# Design review: a nanobody against a YbaB/EbfC family protein

The target is a YbaB/EbfC family nucleoid-associated protein from an Elusimicrobiota bacterium. The site is mostly helical, with a surface of methionines and alanines bordered by charged side chains and loops.

Target sequence: MFEKMKQLMDMRKMAQEAERRLGETRVEKSALGGKLRIVVDGNHRVESLFIDDSLLNPAQKTVVEKALAALLTETAEAVKREAASKAMEMMKGMKLPGM

Starting nanobody (VHH): QVQLQESGGGLVQAGGSLKLSCTASGLTISDYEMGWFRQIARKKREFVASISSIDGSTNYLDSVKGRFIISRDDAKNTLYLQMNSLKPEDTAVYYCAALTAVYVNGRLKLLLYWGQGTQVTVSS

Predicted structure:
Amino acid sequence: MFEKMKQLMDMRKMAQEAERRLGETRVEKSALGGKLRIVVDGNHRVESLFIDDSLLNPAQKTVVEKALAALLTETAEAVKREAASKAMEMMKGMKLPGM
Amino acid sequence: QVQLQESGGGLVQAGGSLKLSCTASGLTISDYEMGWFRQIARKKREFVASISSIDGSTNYLDSVKGRFIISRDDAKNTLYLQMNSLKPEDTAVYYCAALTAVYVNGRLKLLLYWGQGTQVTVSS
């Protein structure tokens, strides 16, 4: 029967729609008490990056590198969470094929 | 391997209550959009309730709002559905669901996991 293929096609359509809605969304994350901030959209574009002047010196190199790496990871996860949240909202209005 | 195991279903008279549990292994439920769905015989699954991975906010199917309460216990990695004021129309197999998103080659893909289901039967 076509039920498994229809489910996979429905999931693909939901992912495409969730991705479209993400393009209208911005995710902001910060670190180091707000001295390091990033805004990304759902199209994988960094819209802005803020680094406080107090972090722009060699003594802060390791602190900034570690915080920025963590921030980028957090941002990527936040975009995924937004996508999953939008997909779940779409599922509220749907009847899904049986498993 | 991801596994979701529902429990707590059974036979109950109209007006009664049941509490469903869904224990997860292979995933951390606080990282997922978690939800309950139900399937009435020979029909498609319908959304019942969800709890957000972002802020813990909840959503409900209109016909169960005020009667059902979704919750989770992150320490036990367990999702709950407290079902009160049950009606015969609530008779269904109830499924726990875990939804997340990943990017594969720049494309968004949804990963949706289901439990095996637990039967709830509400007699009039």

All structures and binding outcomes here are computed rather than measured, and they may be mistaken. Numbering runs sequentially along each chain and follows no antibody scheme.

In the starting model, the binder's CDR3 lays Leu99, Leu108, Leu110 and Leu112 against the target's helices. CDR1 and CDR2 gather around target Arg81, while framework residues Phe37, Phe47 and Trp114 cover the stretch from target Met88 onward.

## 1. Leu112→Met

Leu112→Met in CDR3 leaves predicted affinity about where it starts. Methionine touches target Met11 and Met91 just as leucine does, suggesting that either hydrophobic side chain suits this flexible, nonpolar patch. Leucine stays.

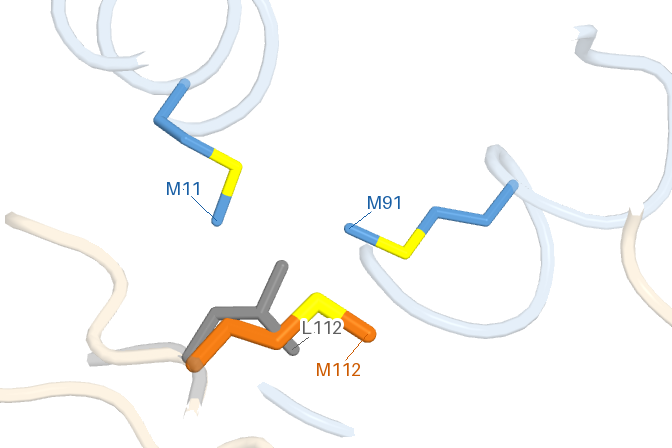
Leu112→Met with target Met11 and Met91, showing the old side chain in gray, the new one in orange and target residues in blue. The close-ups each come from a single predicted structure, whose polar contacts are dashed; some don't hold up in repeat predictions, and the text doesn't count them.

## 2. Leu99→Ala

Leu99→Ala in CDR3 is computed to be favorable and becomes the best design so far. Alanine keeps leucine's contacts with target Ala87 and Met88, but the nanobody settles differently. Binder Ala97 reaches target Met91, binder Asp31 moves its salt bridge from target Arg81 to Lys80, and binder Phe37 trades target Leu96 for Lys92. The smaller side chain probably lets its neighbors seat better against the helix.

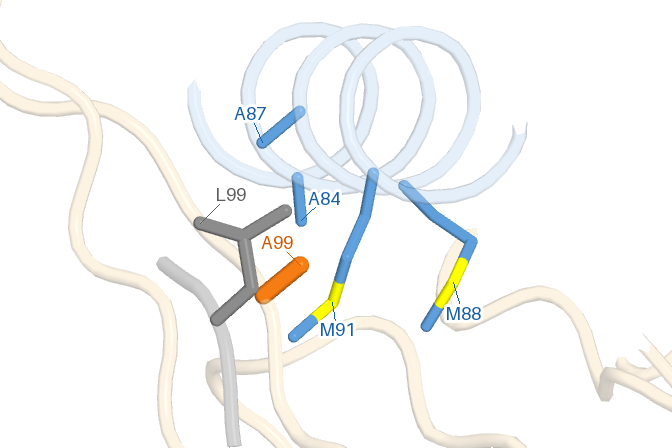
Leu99→Ala facing target Ala84, Ala87, Met88 and Met91.

## 3. Leu110→Phe

With Leu110→Phe in CDR3, computed binding goes down sharply, so leucine is retained. The ring keeps target Ala15, Ala87 and Met90 but exchanges Met14 for Ala18. Nearby, binder Leu108 loses target Ala18 and binder Leu112 loses target Met11. A rigid aromatic group seems to disturb the packing of the neighboring leucines.

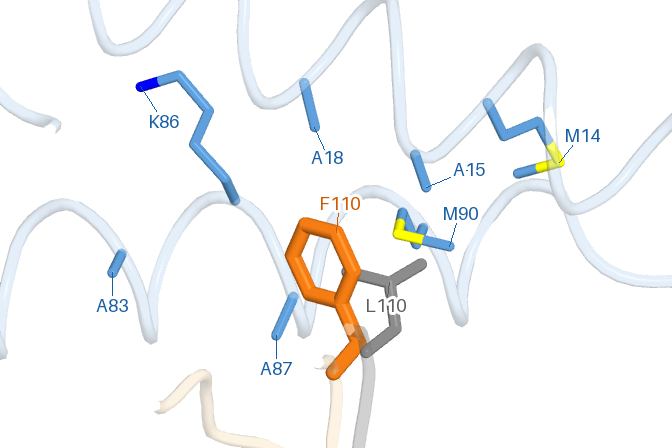
Leu110→Phe among target Met14, Ala15, Ala18, Ala87 and Met90.

## 4. Ile54→Leu

Ile54→Leu in CDR2 is computed to be neutral and is not adopted. Isoleucine lies against target Arg81 and Glu82, whereas leucine meets only Arg81, which suggests that the Glu82 contact contributes little.

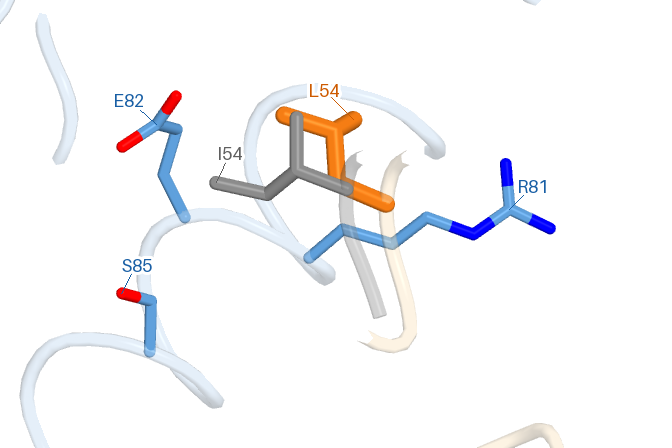
Ile54→Leu beside target Arg81, Glu82 and Ser85.

## 5. Ser50→Leu/Ile54→Arg/Ala101→Leu

The variant Ser50→Leu/Ile54→Arg/Ala101→Leu is far less likely to bind, by the model, and is set aside. Beforehand, CDR2's Ser50 only grazes target Met88 and Lys92, its Ile54 rests on target Arg81 and Glu82, and CDR3's Ala101 meets target Ala83. Afterward, no reliable bound arrangement emerges. Added bulk or a positive charge beside target Arg81 could be responsible, but this variant cannot separate the causes.

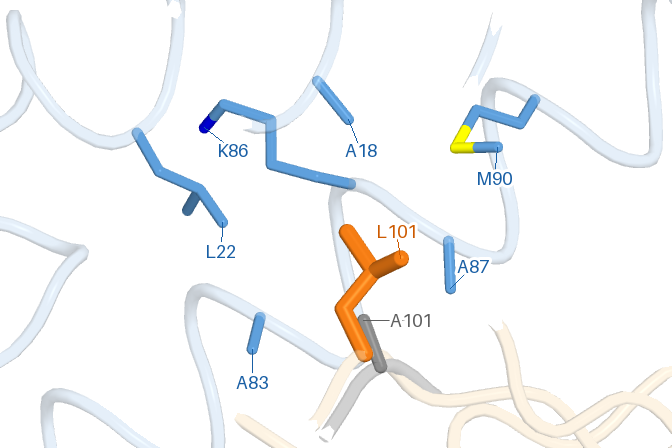
The Ala101→Leu change of this variant, with target Ala83, Lys86, Ala87 and Met90.

## 6. Ala101→Leu

Alone, Ala101→Leu gives a predicted loss, and alanine stays. Leucine extends beyond target Ala83 to Lys86, Ala87 and Met90, and the binder moves. CDR2 gains contacts, but binder Asp31 loses its salt bridge to target Lys80, and binder Glu33 and Phe37 leave target Ser85 and Met88, respectively. The bulk appears to improve local packing at the expense of the wider fit. The loss is milder than in variant 5, so the CDR2 changes probably add harm there.

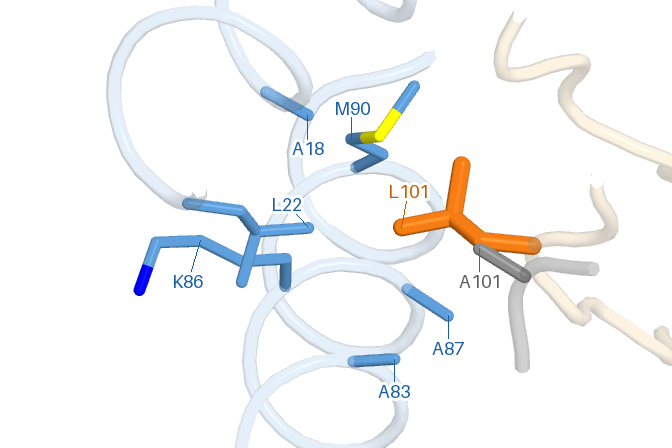
Ala101→Leu alone, near target Ala83, Lys86, Ala87 and Met90.

## 7. Ser53→Val/Asn105→Gly/Lys109→Glu

Predicted affinity is higher with Ser53→Val/Asn105→Gly/Lys109→Glu, and all three changes join Ala99 in the best design so far. In CDR2, Val53 lies against target Arg81, replacing a backbone hydrogen bond to that residue. In CDR3, position 105 has no lasting target contact before or after, while Glu109 forms a salt bridge to target Arg12 where lysine had no steady partner.

Binder Tyr103 also gains a hydrogen bond to target Glu19, and binder Arg107 meets target Arg12. The new charge pairing is a plausible source of the gain, but none of these changes is tested alone.

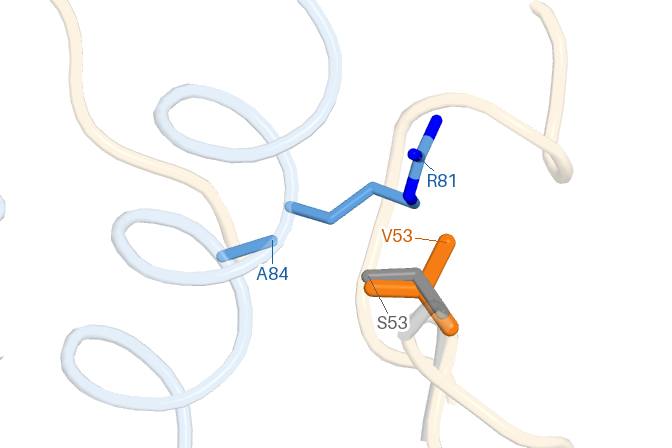
The Ser53→Val change of this variant, beside target Arg81 and Ala84.

## 8. Glu33→Asn

Glu33→Asn in CDR1 brings a large predicted loss and is dropped. Glutamate spans target Ala84, Ser85 and Met88, while the shorter, neutral asparagine misses Ser85. Binder Ile54 picks up that serine, but binder Tyr103 loses its hydrogen bond to target Glu19. Glutamate's reach may help align the interface, though these contacts only partly explain so large an effect.

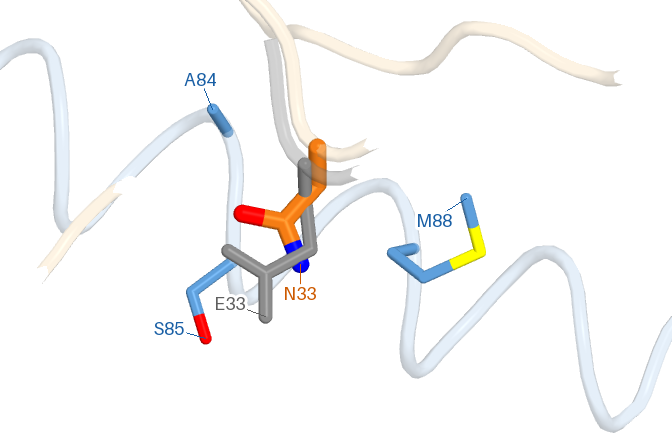
Glu33→Asn against target Ala84, Ser85 and Met88.

## 9. Arg107→Val

Computed binding holds roughly steady with Arg107→Val in CDR3, so arginine remains. Arginine touches target Arg12, bringing positive charges close together, whereas valine makes no persistent contact. Relief of that repulsion may offset the lost packing.

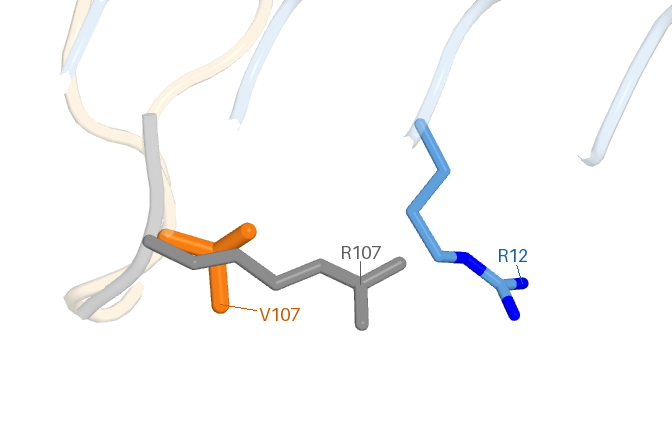
Arg107→Val near target Arg12.

## 10. Leu112→Phe

Leu112→Phe makes no clear difference to predicted affinity and is not carried forward. The ring preserves leucine's contacts with target Met11, Met91 and Met94 and adds Ala87 and Met90. Pliable methionines may accommodate several hydrophobic shapes here without rewarding the extra surface.

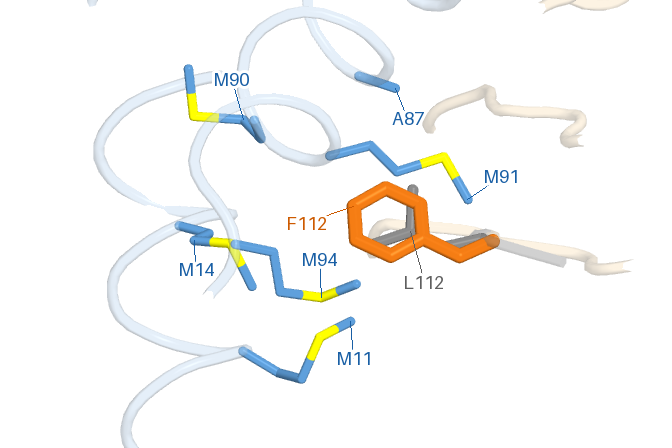
Leu112→Phe among target Met11, Ala87, Met90, Met91 and Met94.

## 11. Ala97→Ser

With Ala97→Ser at the base of CDR3, the nanobody is about as likely to bind, by the model, and alanine is kept. Both side chains touch target Met91. Serine is apparently small enough to preserve the fit, and its hydroxyl finds no hydrogen-bonding partner on the target.

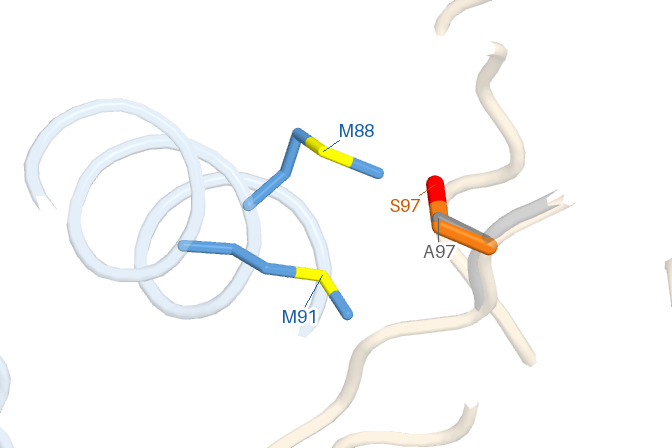
Ala97→Ser next to target Met88 and Met91.

## 12. Thr100→Val

Thr100→Val in CDR3 is computed to be strongly unfavorable, so threonine stays. Threonine rests on target Ala84, while the valine variant cannot be placed on the target with confidence. Because the two are similar in shape, the hydroxyl may help organize the loop, but the target contacts do not explain the result.

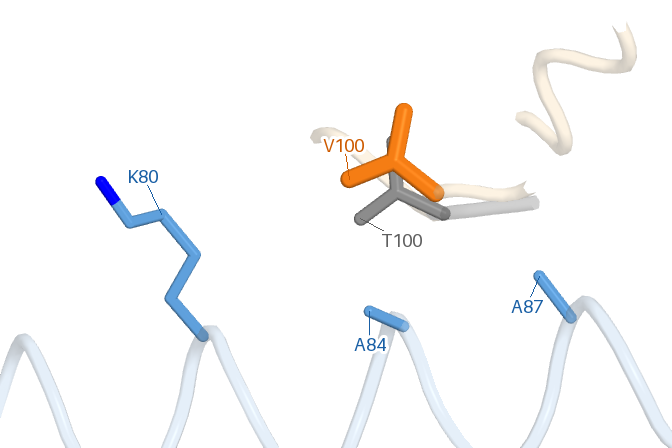
Thr100→Val with target Lys80, Ala84 and Ala87.

## 13. Leu108→His

Predicted affinity is much lower with Leu108→His in CDR3, which is discarded. Leucine lies on target Ala18 and Glu19, with a backbone hydrogen bond to target Arg12. Histidine instead touches target Glu19 and Leu22, moves the backbone bond to Glu19, and hydrogen-bonds to target Asn43 and the backbone of target Gly42.

Meanwhile, binder Tyr103 loses its hydrogen bonds to target Glu19 and Asn43. Histidine seems to compete for the tyrosine's partners, so its new polar contacts come at a neighbor's expense.

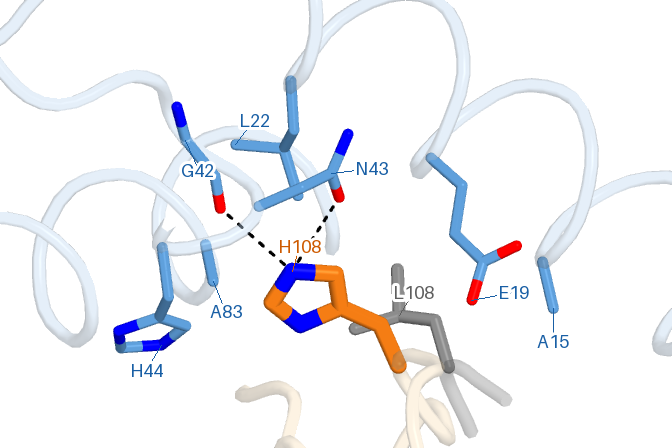
Leu108→His near target Glu19, Leu22, Gly42 and Asn43.

## 14. Tyr103→Pro

Tyr103→Pro in CDR3 sends computed binding far down and is not kept. Tyrosine hydrogen-bonds to target Glu19 and Asn43 and leans on target Asn43 and His44. With proline, the model finds no convincing complex. Proline removes both ring and hydroxyl and also restricts the backbone, any of which could matter.

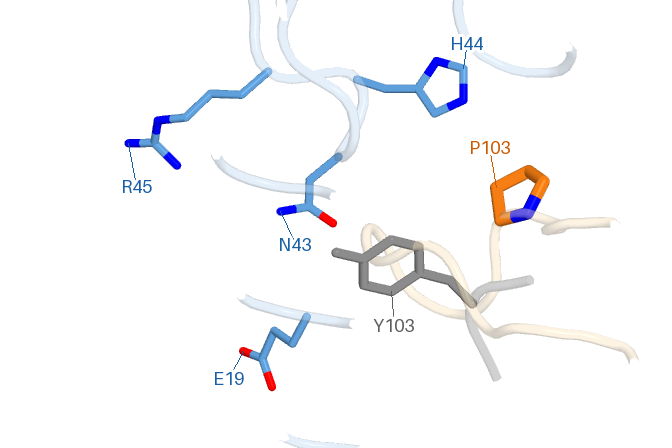
Tyr103→Pro beside target Glu19, Asn43 and His44.

## 15. Ala99→Leu

Ala99→Leu, which restores the starting residue, produces a large predicted loss, so alanine remains. Leucine still touches target Ala87 and Met88, but the nanobody shifts. Its framework regains contacts with target Lys95 and Leu96, while binder Phe37, Ala97 and Thr100 lose target Lys92, Met91 and Ala84, respectively. As in variant 2, a small residue here appears to allow better seating on the helix.

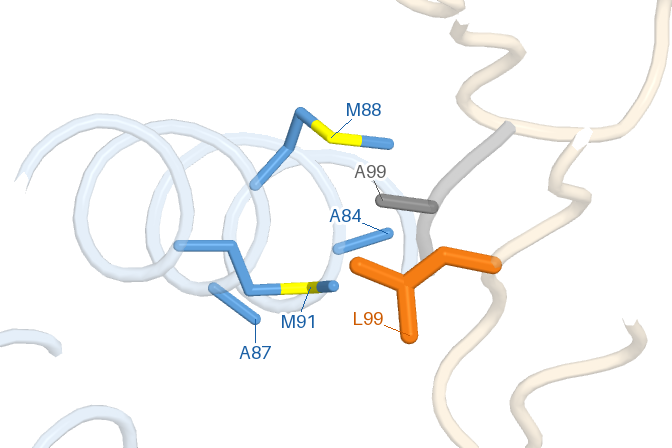
Ala99→Leu facing target Ala84, Ala87, Met88 and Met91.

## 16. Glu33→Trp

Glu33→Trp makes the nanobody much less likely to bind, by the model, and glutamate is retained. Its packing on target Ala84, Ser85 and Met88 gives way to a complex with no dependable geometry. Tryptophan may be too bulky, but the smaller asparagine also fares badly, so glutamate's particular length or charge probably matters.

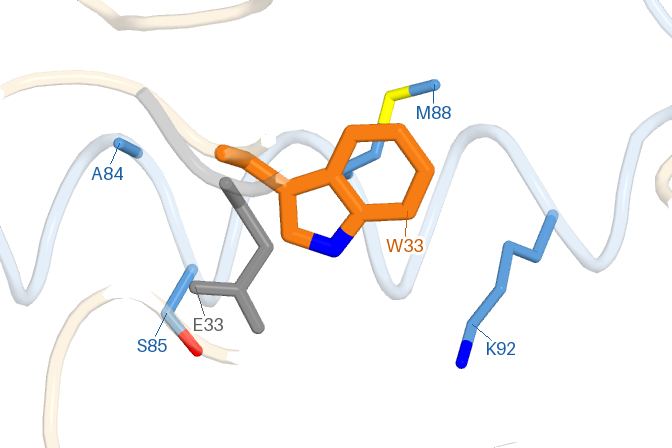
Glu33→Trp with target Ala84, Ser85, Met88 and Lys92.

## The resulting design

The best design overall carries Ser53→Val/Leu99→Ala/Asn105→Gly/Lys109→Glu, from variants 2 and 7. Its predicted affinity is higher than that of the starting nanobody, and its interface is modelled with confidence.

Final sequence: QVQLQESGGGLVQAGGSLKLSCTASGLTISDYEMGWFRQIARKKREFVASISVIDGSTNYLDSVKGRFIISRDDAKNTLYLQMNSLKPEDTAVYYCAAATAVYVGGRLELLLYWGQGTQVTVSS

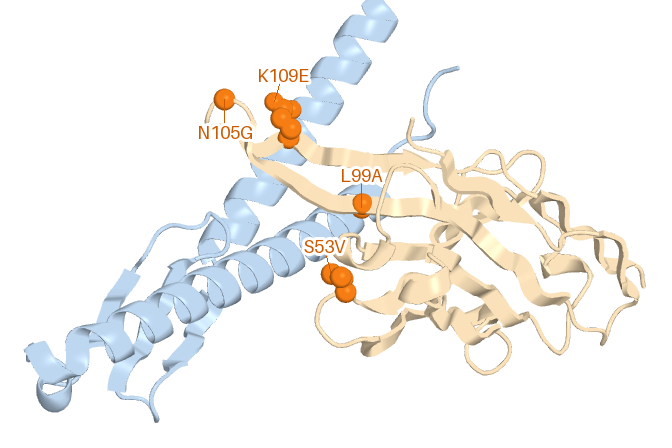
The whole final complex, with the target in pale blue, the binder in pale orange and side chains that differ from the start as orange spheres.

## What this target wants from a binder

The predictions favor a CDR3 that fits closely against the target helix from Ala83 to Met91. That means small side chains at binder positions 99 and 101, where alanine is preferred to leucine, with threonine between them. Binder Leu108 and Leu110 supply aliphatic packing across the helices, and framework Phe37, Phe47 and Trp114, which are not varied, cover target Met88, Met91 and Lys92.

Around this core, the predictions favor binder Glu33 against target Ala84, Ser85 and Met88, and binder Tyr103 hydrogen-bonded to target Glu19 and Asn43. Acidic binder residues Asp31 and Glu109 pair with target Lys80 and Arg12, although Asp31 is untested and Glu109 is supported only together with Val53 and Gly105. There is modelled tolerance, without gain, for leucine at binder position 54, serine at 97, valine at 107, and methionine or phenylalanine at 112.

The predictions argue against extra bulk at binder positions 99, 101 and 110, histidine at 108, valine at 100, proline at 103, and asparagine or tryptophan at 33. On this surface, a side chain that adds contacts of its own can still lower predicted affinity, so each change should be judged by what its neighbors keep.